Nanobody variants against the J domain of Arabidopsis thaliana DnaJ protein ERDJ3B

Target sequence: SYYDVLQVPKGASDEQIKRAYRKLALKYHPDKNQGNEEATRKFAEINNAYEVLSDEEKREIYNKYG

Starting nanobody (each chain is numbered sequentially): QLQLQESGPGLVKPSETLSLTCTVSGGSIRGFYYYWGWIRQPPGKGLEWIGHIDLLEITLYNPSLENRVTISVDTSKNQFSLKLSSVTAADTAVYYCARGSYYSPGGREFDVRGQGTLVTVSS

Predicted structure:
């Protein structure tokens, strides 16, 4: 799930989600991991999760329909 | 549709700081897959990459310029900026702001570019 991707519980607050996102995005950042395809895939997964979980409407839809 | 527009002084004196702002319209600077950067083209020469920044404020600069360059982002104004310190006549160029994607082939390629603004460094 997107919550698993960000390593936060399903009930996480907006601030917990934001903090988790920043930590993971910095760890797998392409400029810090040049040439590392696994890091790039992780970076993409993290951004996809945050795009949904950081938007109130998108998060509600995701929680309802998966 | 996404548009980028450069703004700032067209004339800068030697030894001073060149300062430009790029305003993003028709889209958000908050794109998670994008980085925002600056390139320039001196008269009669090819394009030179200056650097870029993303939402995490991770920057990457051209090593030949890195001691004089600062790129910043202001998400509240949907803008990003360039400061190039200690300019000389060699810094005279058309400056372009641009957007790129971490997933484009070739790395530091930009997929959207502004129209450019001429900055002349002269006494």
């Amino acid at each position: 799930s997107y919550y698993d991707v960000l390593q936060v519980p399903k009930g996480a607050s907006d601030e917990q989600i934001k903090r988790a996102y920043r930590k993971l995005a910095l760890k797998y950042h392409p400029d810090k991991n040049q040439g590392n395809e696994e890091a790039t895939r992780k970076f993409a997964e993290i951004n996809n999760a945050y795009e949904v979980l950081s938007d109130e409407e998108k998060r509600e839809i995701y929680n309802k329909y998966g | 549709q996404l548009q980028l527009q450069e703004s700032g002084p067209g004339l800068v004196k030697p030894s001073e700081t060149l300062s430009l702002t790029c305003t993003v319209s028709g889209g958000s600077i908050r794109g998670f897959y994008y980085y925002w950067g600056w390139i320039r083209q001196p008269p009669g020469k090819g394009l030179e990459w200056i650097g870029h920044i993303d939402l995490l404020e991770i920057t990457l600069y051209n090593p030949s310029l890195e001691n004089r360059v600062t790129i910043s982002v202001d998400t509240s104004k949907n803008q990003f900026s360039l400061k190039l310190s200690s300019v000389t006549a060699a810094d005279t160029a058309v400056y372009y702001c641009a957007r790129g994607s971490y997933y484009s082939p070739g790395g530091r390629e930009f997929d959207v570019r502004g129209q450019g603004t001429l900055v002349t460094v002269s006494s």

All structures and binding outcomes here are computed by a model, not measured.

1. What do D54N and I58S, both in the binder's CDR2, do to the starting design? Prediction: Computed binding goes down. D54 hydrogen-bonds to target H29, and I58 rests against target L26 and H29; the variant has no reliable pose. Losing either the charge or the nonpolar surface could be responsible. The starting design stays.

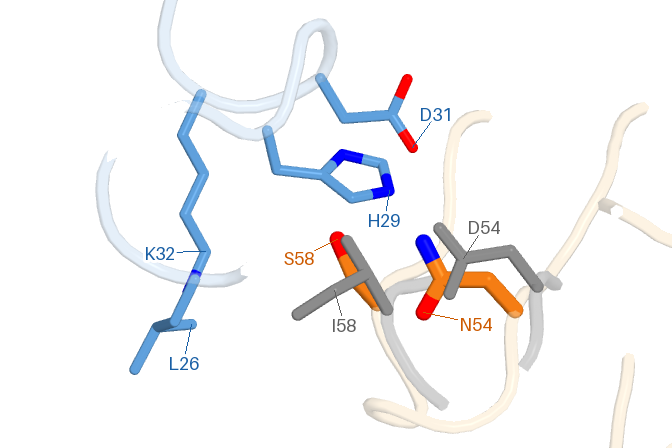
D54N and I58S near target L26 and H29, with old side chains gray, new ones orange and target residues blue. Dashes in these pictures mark polar contacts in a single prediction; the text counts only contacts that most of the models share.

2. How does I58V fare on its own? Prediction: Predicted binding is improved. Valine, one carbon smaller, keeps the contact with target H29 and trades target L26 for K32. A compact nonpolar group may fit better beside this target loop. I58V is carried forward.

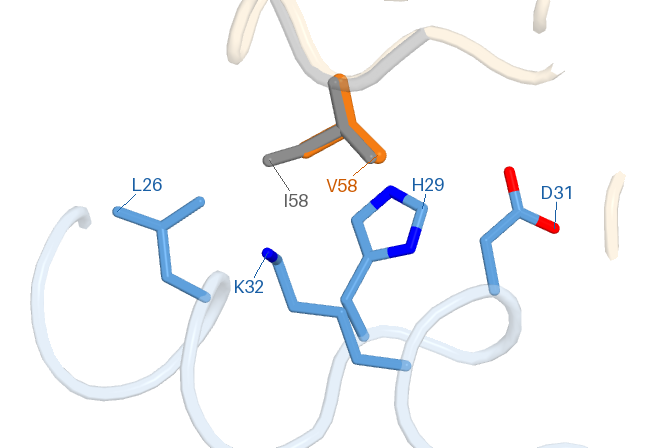
I58V among target L26, H29, D31 and K32.

3. What if two CDR2 leucines become amides, through L56Q and L60N? Prediction: The variant is a far poorer predicted binder than the best design so far. L56 lies against target helix residues R22, A25 and L26, and L60 against target D31. With polar replacements the binder cannot be placed with confidence, perhaps because nonpolar packing is lost. Neither change is kept.

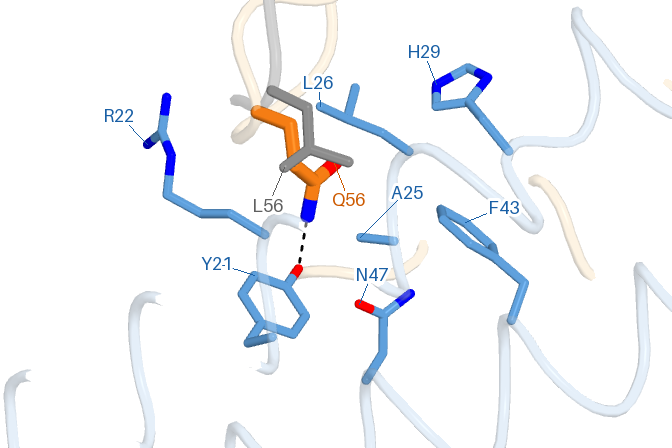
L56Q beside target R22, A25 and L26.

4. What follows from F32P and Y33T in CDR1? Prediction: Predicted binding is reduced. F32 meets target N47, Y50 and E51, with a backbone hydrogen bond to N47, while Y33 hydrogen-bonds to target N48 and E51. P32 only grazes target Y21 and N47, and T33 makes no lasting contact. Proline restricts the backbone and lacks an amide hydrogen, which may explain the missing backbone bond, but either change could contribute. Both are dropped.

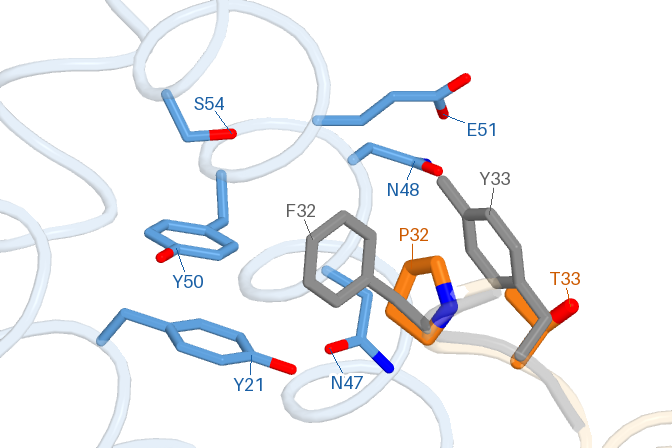
F32P and Y33T near target Y21, N47, N48, Y50 and E51.

5. How does L56V, which keeps this CDR2 position nonpolar, compare? Prediction: Computed binding goes down sharply. Leucine reaches target R22, A25 and L26, whereas valine yields no dependable pose. Nonpolar character alone seems insufficient: the shorter, beta-branched side chain probably fits the helix poorly. L56 stays.

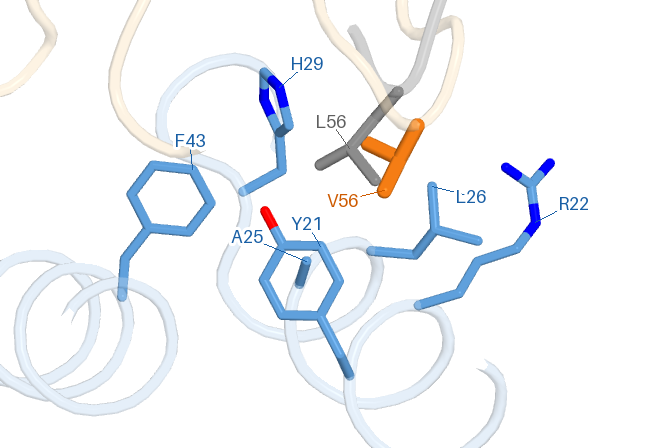
L56V facing target R22, A25 and L26.

6. What happens when F32L replaces an aromatic ring in CDR1? Prediction: The variant outperforms the best design so far in silico. Leucine keeps the backbone hydrogen bond to target N47 and the packing against target N47, Y50 and E51, so the contacts do not explain the gain. F32L is carried forward with I58V.

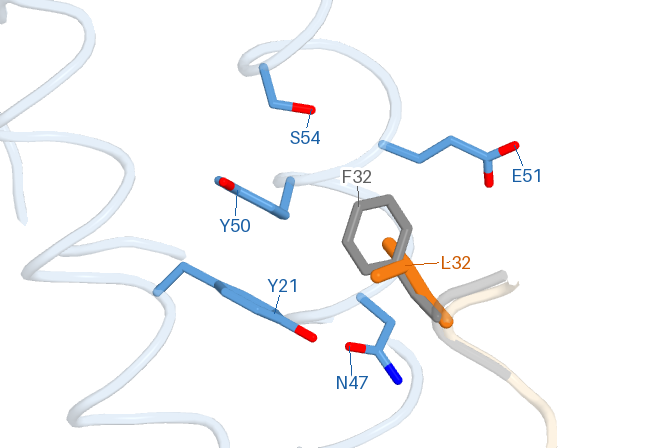
F32L beside target N47, Y50 and E51.

7. What does Y102L do in CDR3? Prediction: Predicted binding is greatly reduced. Tyrosine hydrogen-bonds to target H29 and sits against target H29, P30 and F43; leucine retains only F43. Binder V58 also loses target K32, and binder Y103 loses its bond to the target A44 backbone. The ring and hydroxyl seem to bridge the target's loop and helix as leucine cannot. Y102 stays.

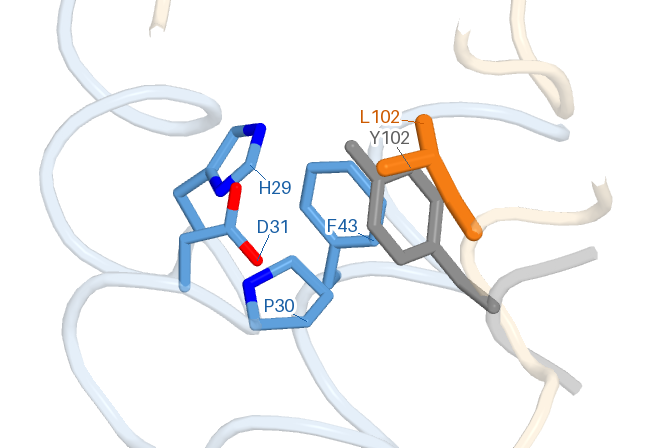
Y102L among target H29, P30 and F43.

8. With L32 in place, what is the effect of restoring isoleucine through V58I? Prediction: The variant is predicted to bind much worse. Position 58 shifts from target K32 back to L26, still touching H29, and binder D54 regains packing against target H29. That added contact does not explain the large drop, but the direction agrees with round 2. V58 stays.

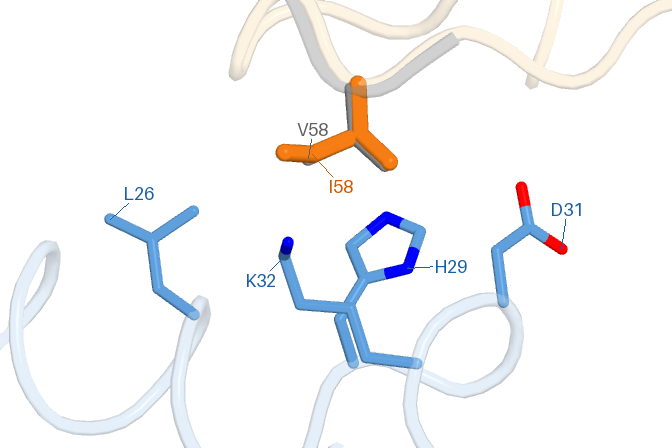
V58I near target L26, H29 and K32.

9. How do two glutamines in CDR2, D54Q and V58Q, fare? Prediction: Computed binding goes down steeply. D54 bonds to target H29 and V58 touches target H29 and K32, but the variant's placement is uncertain. Longer polar side chains may fit this loop poorly, though their effects cannot be separated. Neither is kept.

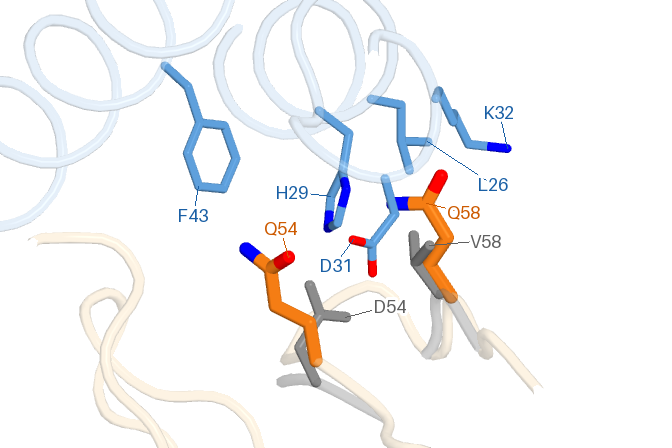
D54Q and V58Q, laid onto the earlier design's pose, near target H29, D31 and K32.

10. What if L56V is paired with R108L in CDR3? Prediction: The pair underperforms by a wide margin in silico. L56 contacts target A25 and L26, while R108 only brushes target Q34; afterwards no reliable pose emerges. L56V alone does similar damage in round 5, so this says little about R108L. Both are dropped.

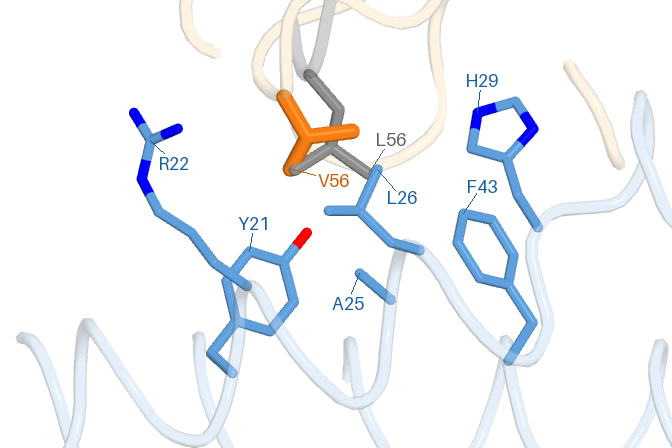
L56V near target A25 and L26.

11. How does L32N, a polar residue of similar shape, compare in CDR1? Prediction: It makes a much poorer predicted binder. Asparagine keeps the backbone bond and packing with target N47 but loses target Y50 and E51, while binder D54 gains packing against target H29. Since the backbone bond survives, the side chain's nonpolar character probably matters. L32 stays.

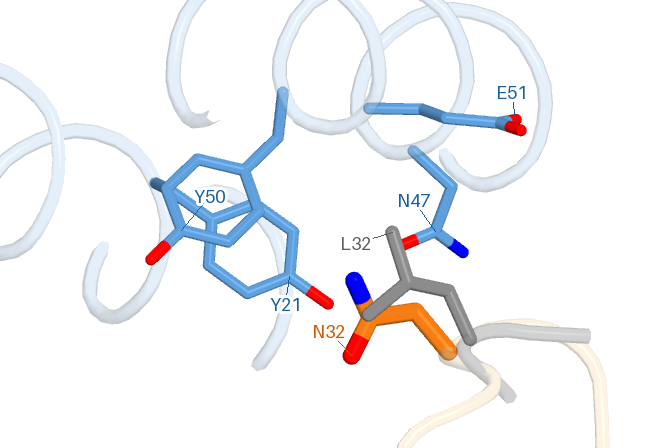
L32N beside target N47, Y50 and E51.

12. What do H52Y and V58N do together in CDR2? Prediction: Predicted binding is strongly reduced. H52 hydrogen-bonds to target D31, and V58 lies against target H29 and K32. The variant cannot be positioned reliably. Tyrosine may crowd the loop, or asparagine may suit it less than valine. Neither is carried forward.

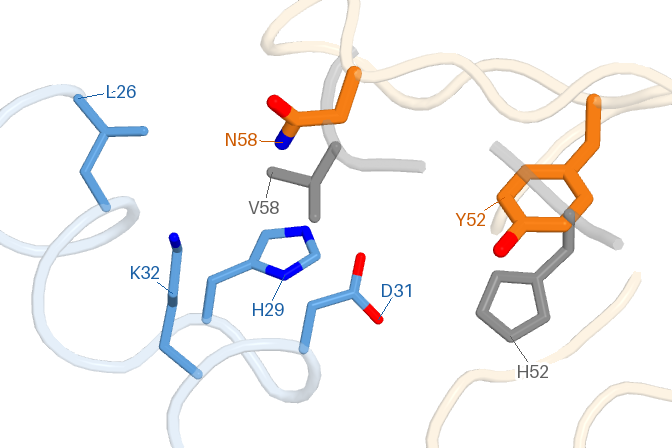
H52Y and V58N near target H29, D31 and K32.

13. What comes of L60W in CDR2 with Y103L in CDR3? Prediction: The variant is predicted to bind far worse. W60 touches target D31, as leucine does. Y103 lies along target T40, F43 and A44 and hydrogen-bonds to target N47 and the A44 backbone, whereas L103 merely skims T40 and A44. Binder L32 also loses its backbone bond, although binder L56 and R108 gain packing against target R22 and Q34, respectively. The contacts point toward Y103L without isolating it. Both changes are dropped.

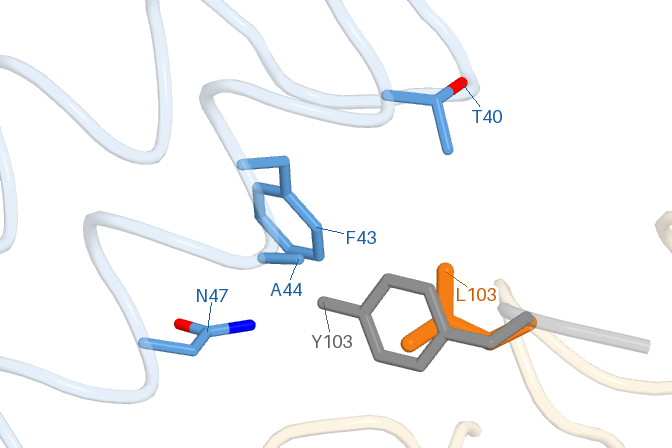
Y103L facing target T40, F43, A44 and N47.

14. How does Y33Q in CDR1 fare alongside D54L in CDR2? Prediction: Computed binding goes down a long way. Y33 packs against target N47 and E51 and bonds to N48 and E51, while D54 bonds to target H29. The variant has no trustworthy pose. Leucine's side chain cannot replace aspartate's hydrogen bond, but this round alone cannot assign the loss. Neither change is kept.

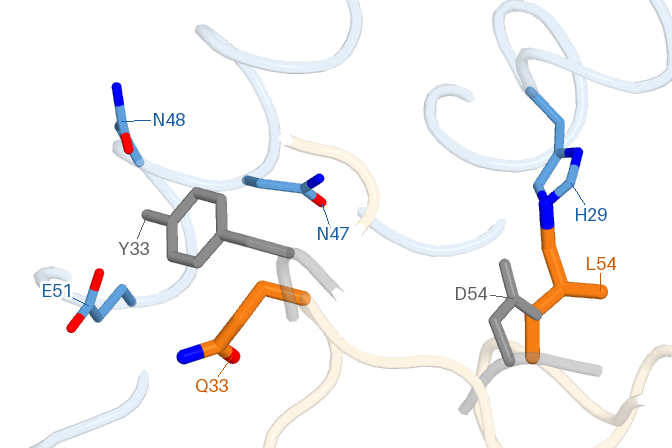
Y33Q and D54L with target H29, N47, N48 and E51.

15. How does Y33Q fare alongside R108Y in CDR3? Prediction: Predicted binding is greatly improved. Q33 gives up tyrosine's hydrogen bonds and only grazes target N47. Where R108 hardly reaches target Q34, Y108 packs against it and hydrogen-bonds to target D31 and the backbone of P30 and D31. Binder V58 trades target K32 for D31, binder L32 loses target Y50, and binder L56 loses target A25. The new bonds look persuasive, but either change could supply the gain. Both are carried forward.

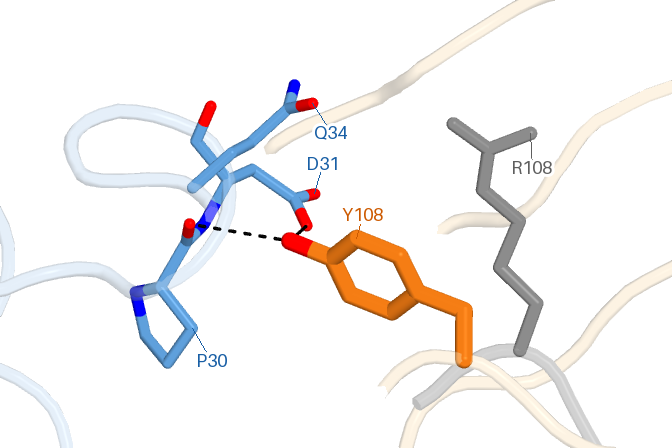
R108Y beside target P30, D31 and Q34.

16. What happens when Y108R restores arginine while Q33 remains? Prediction: Predicted binding is essentially unchanged. Position 108 loses its bonds to target P30 and D31 and again just brushes target Q34. Binder V58 loses target D31, but binder Y102 gains a bond to it and binder L56 regains target A25. This suggests that Y33Q supplies most of the gain in round 15, though its sparse contacts do not show why. The best design so far keeps Y108.

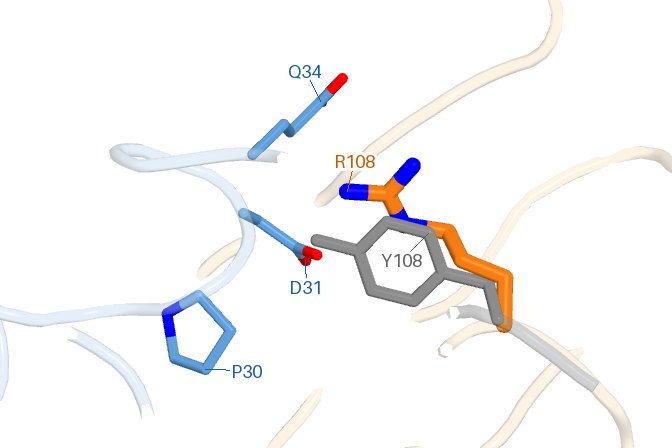
Y108R beside target P30, D31 and Q34.

17. What does D54Y do by itself in CDR2? Prediction: It underperforms heavily in silico. Aspartate hydrogen-bonds to target H29, whereas tyrosine leaves the binder without a dependable pose. A small acidic side chain seems to suit that histidine, consistent with the paired changes in rounds 1, 9 and 14. D54 stays.

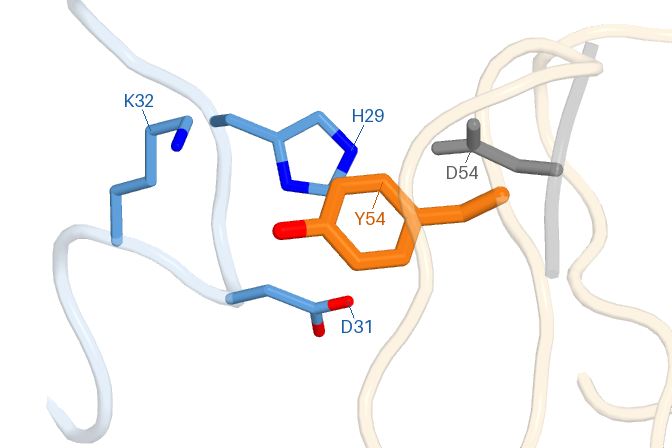
D54Y, laid onto the earlier design's pose, near target H29, D31 and K32.

18. What is the effect of L32V in CDR1 with Y108H in CDR3? Prediction: The variant is a poorer predicted binder. V32 keeps leucine's contacts with target N47 and adds target Y21 and Y50. H108 holds none of tyrosine's contacts with target P30, D31 and Q34. Binder V58 and L60 lose target D31 and binder Y103 loses target F43, while binder L56 regains target A25. A looser hold on the loop may contribute, but arginine is tolerated at 108, so L32V could also be responsible. Neither is kept.

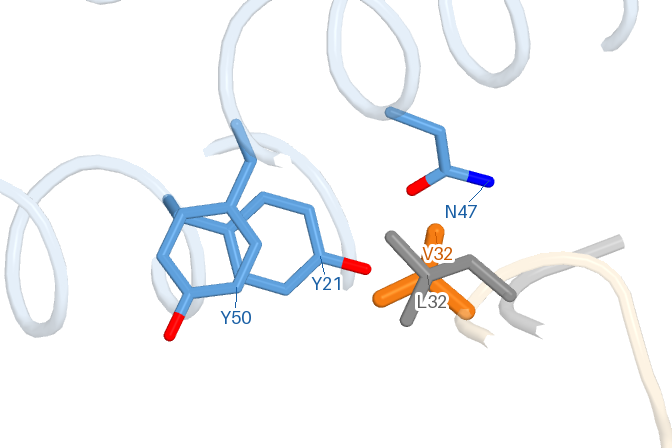
L32V near target Y21, N47 and Y50.

The best design overall comes from round 15. It carries F32L, Y33Q, I58V and R108Y, has a confidently modelled interface, and is predicted to bind far better than the start.

Final sequence: QLQLQESGPGLVKPSETLSLTCTVSGGSIRGLQYYWGWIRQPPGKGLEWIGHIDLLEVTLYNPSLENRVTISVDTSKNQFSLKLSSVTAADTAVYYCARGSYYSPGGYEFDVRGQGTLVTVSS

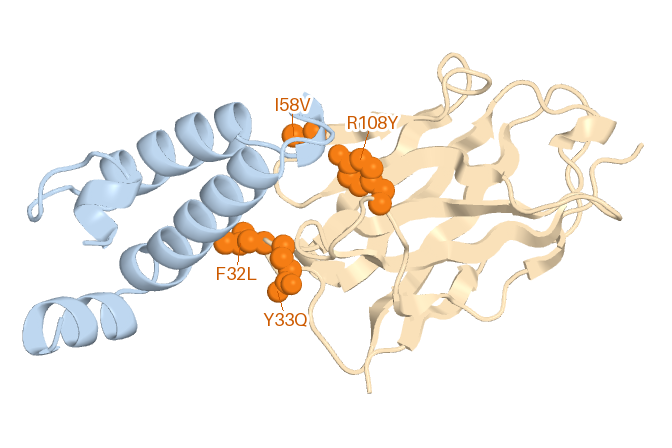
The whole final complex, with the target pale blue, the binder pale orange and side chains that differ from the start as orange spheres.

The predictions favor a binder that holds the target's H29, P30 and D31 segment and the helices on either side. In CDR2, they favor a small acid at 54 bonding to target H29, leucine at 56 against the helix bearing target R22, and compact valine at 58. Binder H52 and L60 both meet target D31, though neither is changed alone. In CDR3, they favor tyrosines that combine packing with hydrogen bonds: Y102 at target H29, P30 and F43 and, less certainly, Y103 at target F43, A44 and N47. Position 108 accepts tyrosine or arginine. In CDR1, they favor leucine at 32, with its backbone bond to target N47, and glutamine over tyrosine at 33.

In the binder, the predictions argue against replacing D54, shortening L56, returning to isoleucine at 58, putting asparagine at 32, or exchanging Y102 and probably Y103 for leucine. Extra contacts alone are a poor guide: at positions 33 and 108, more hydrogen bonds do not mean better predicted binding.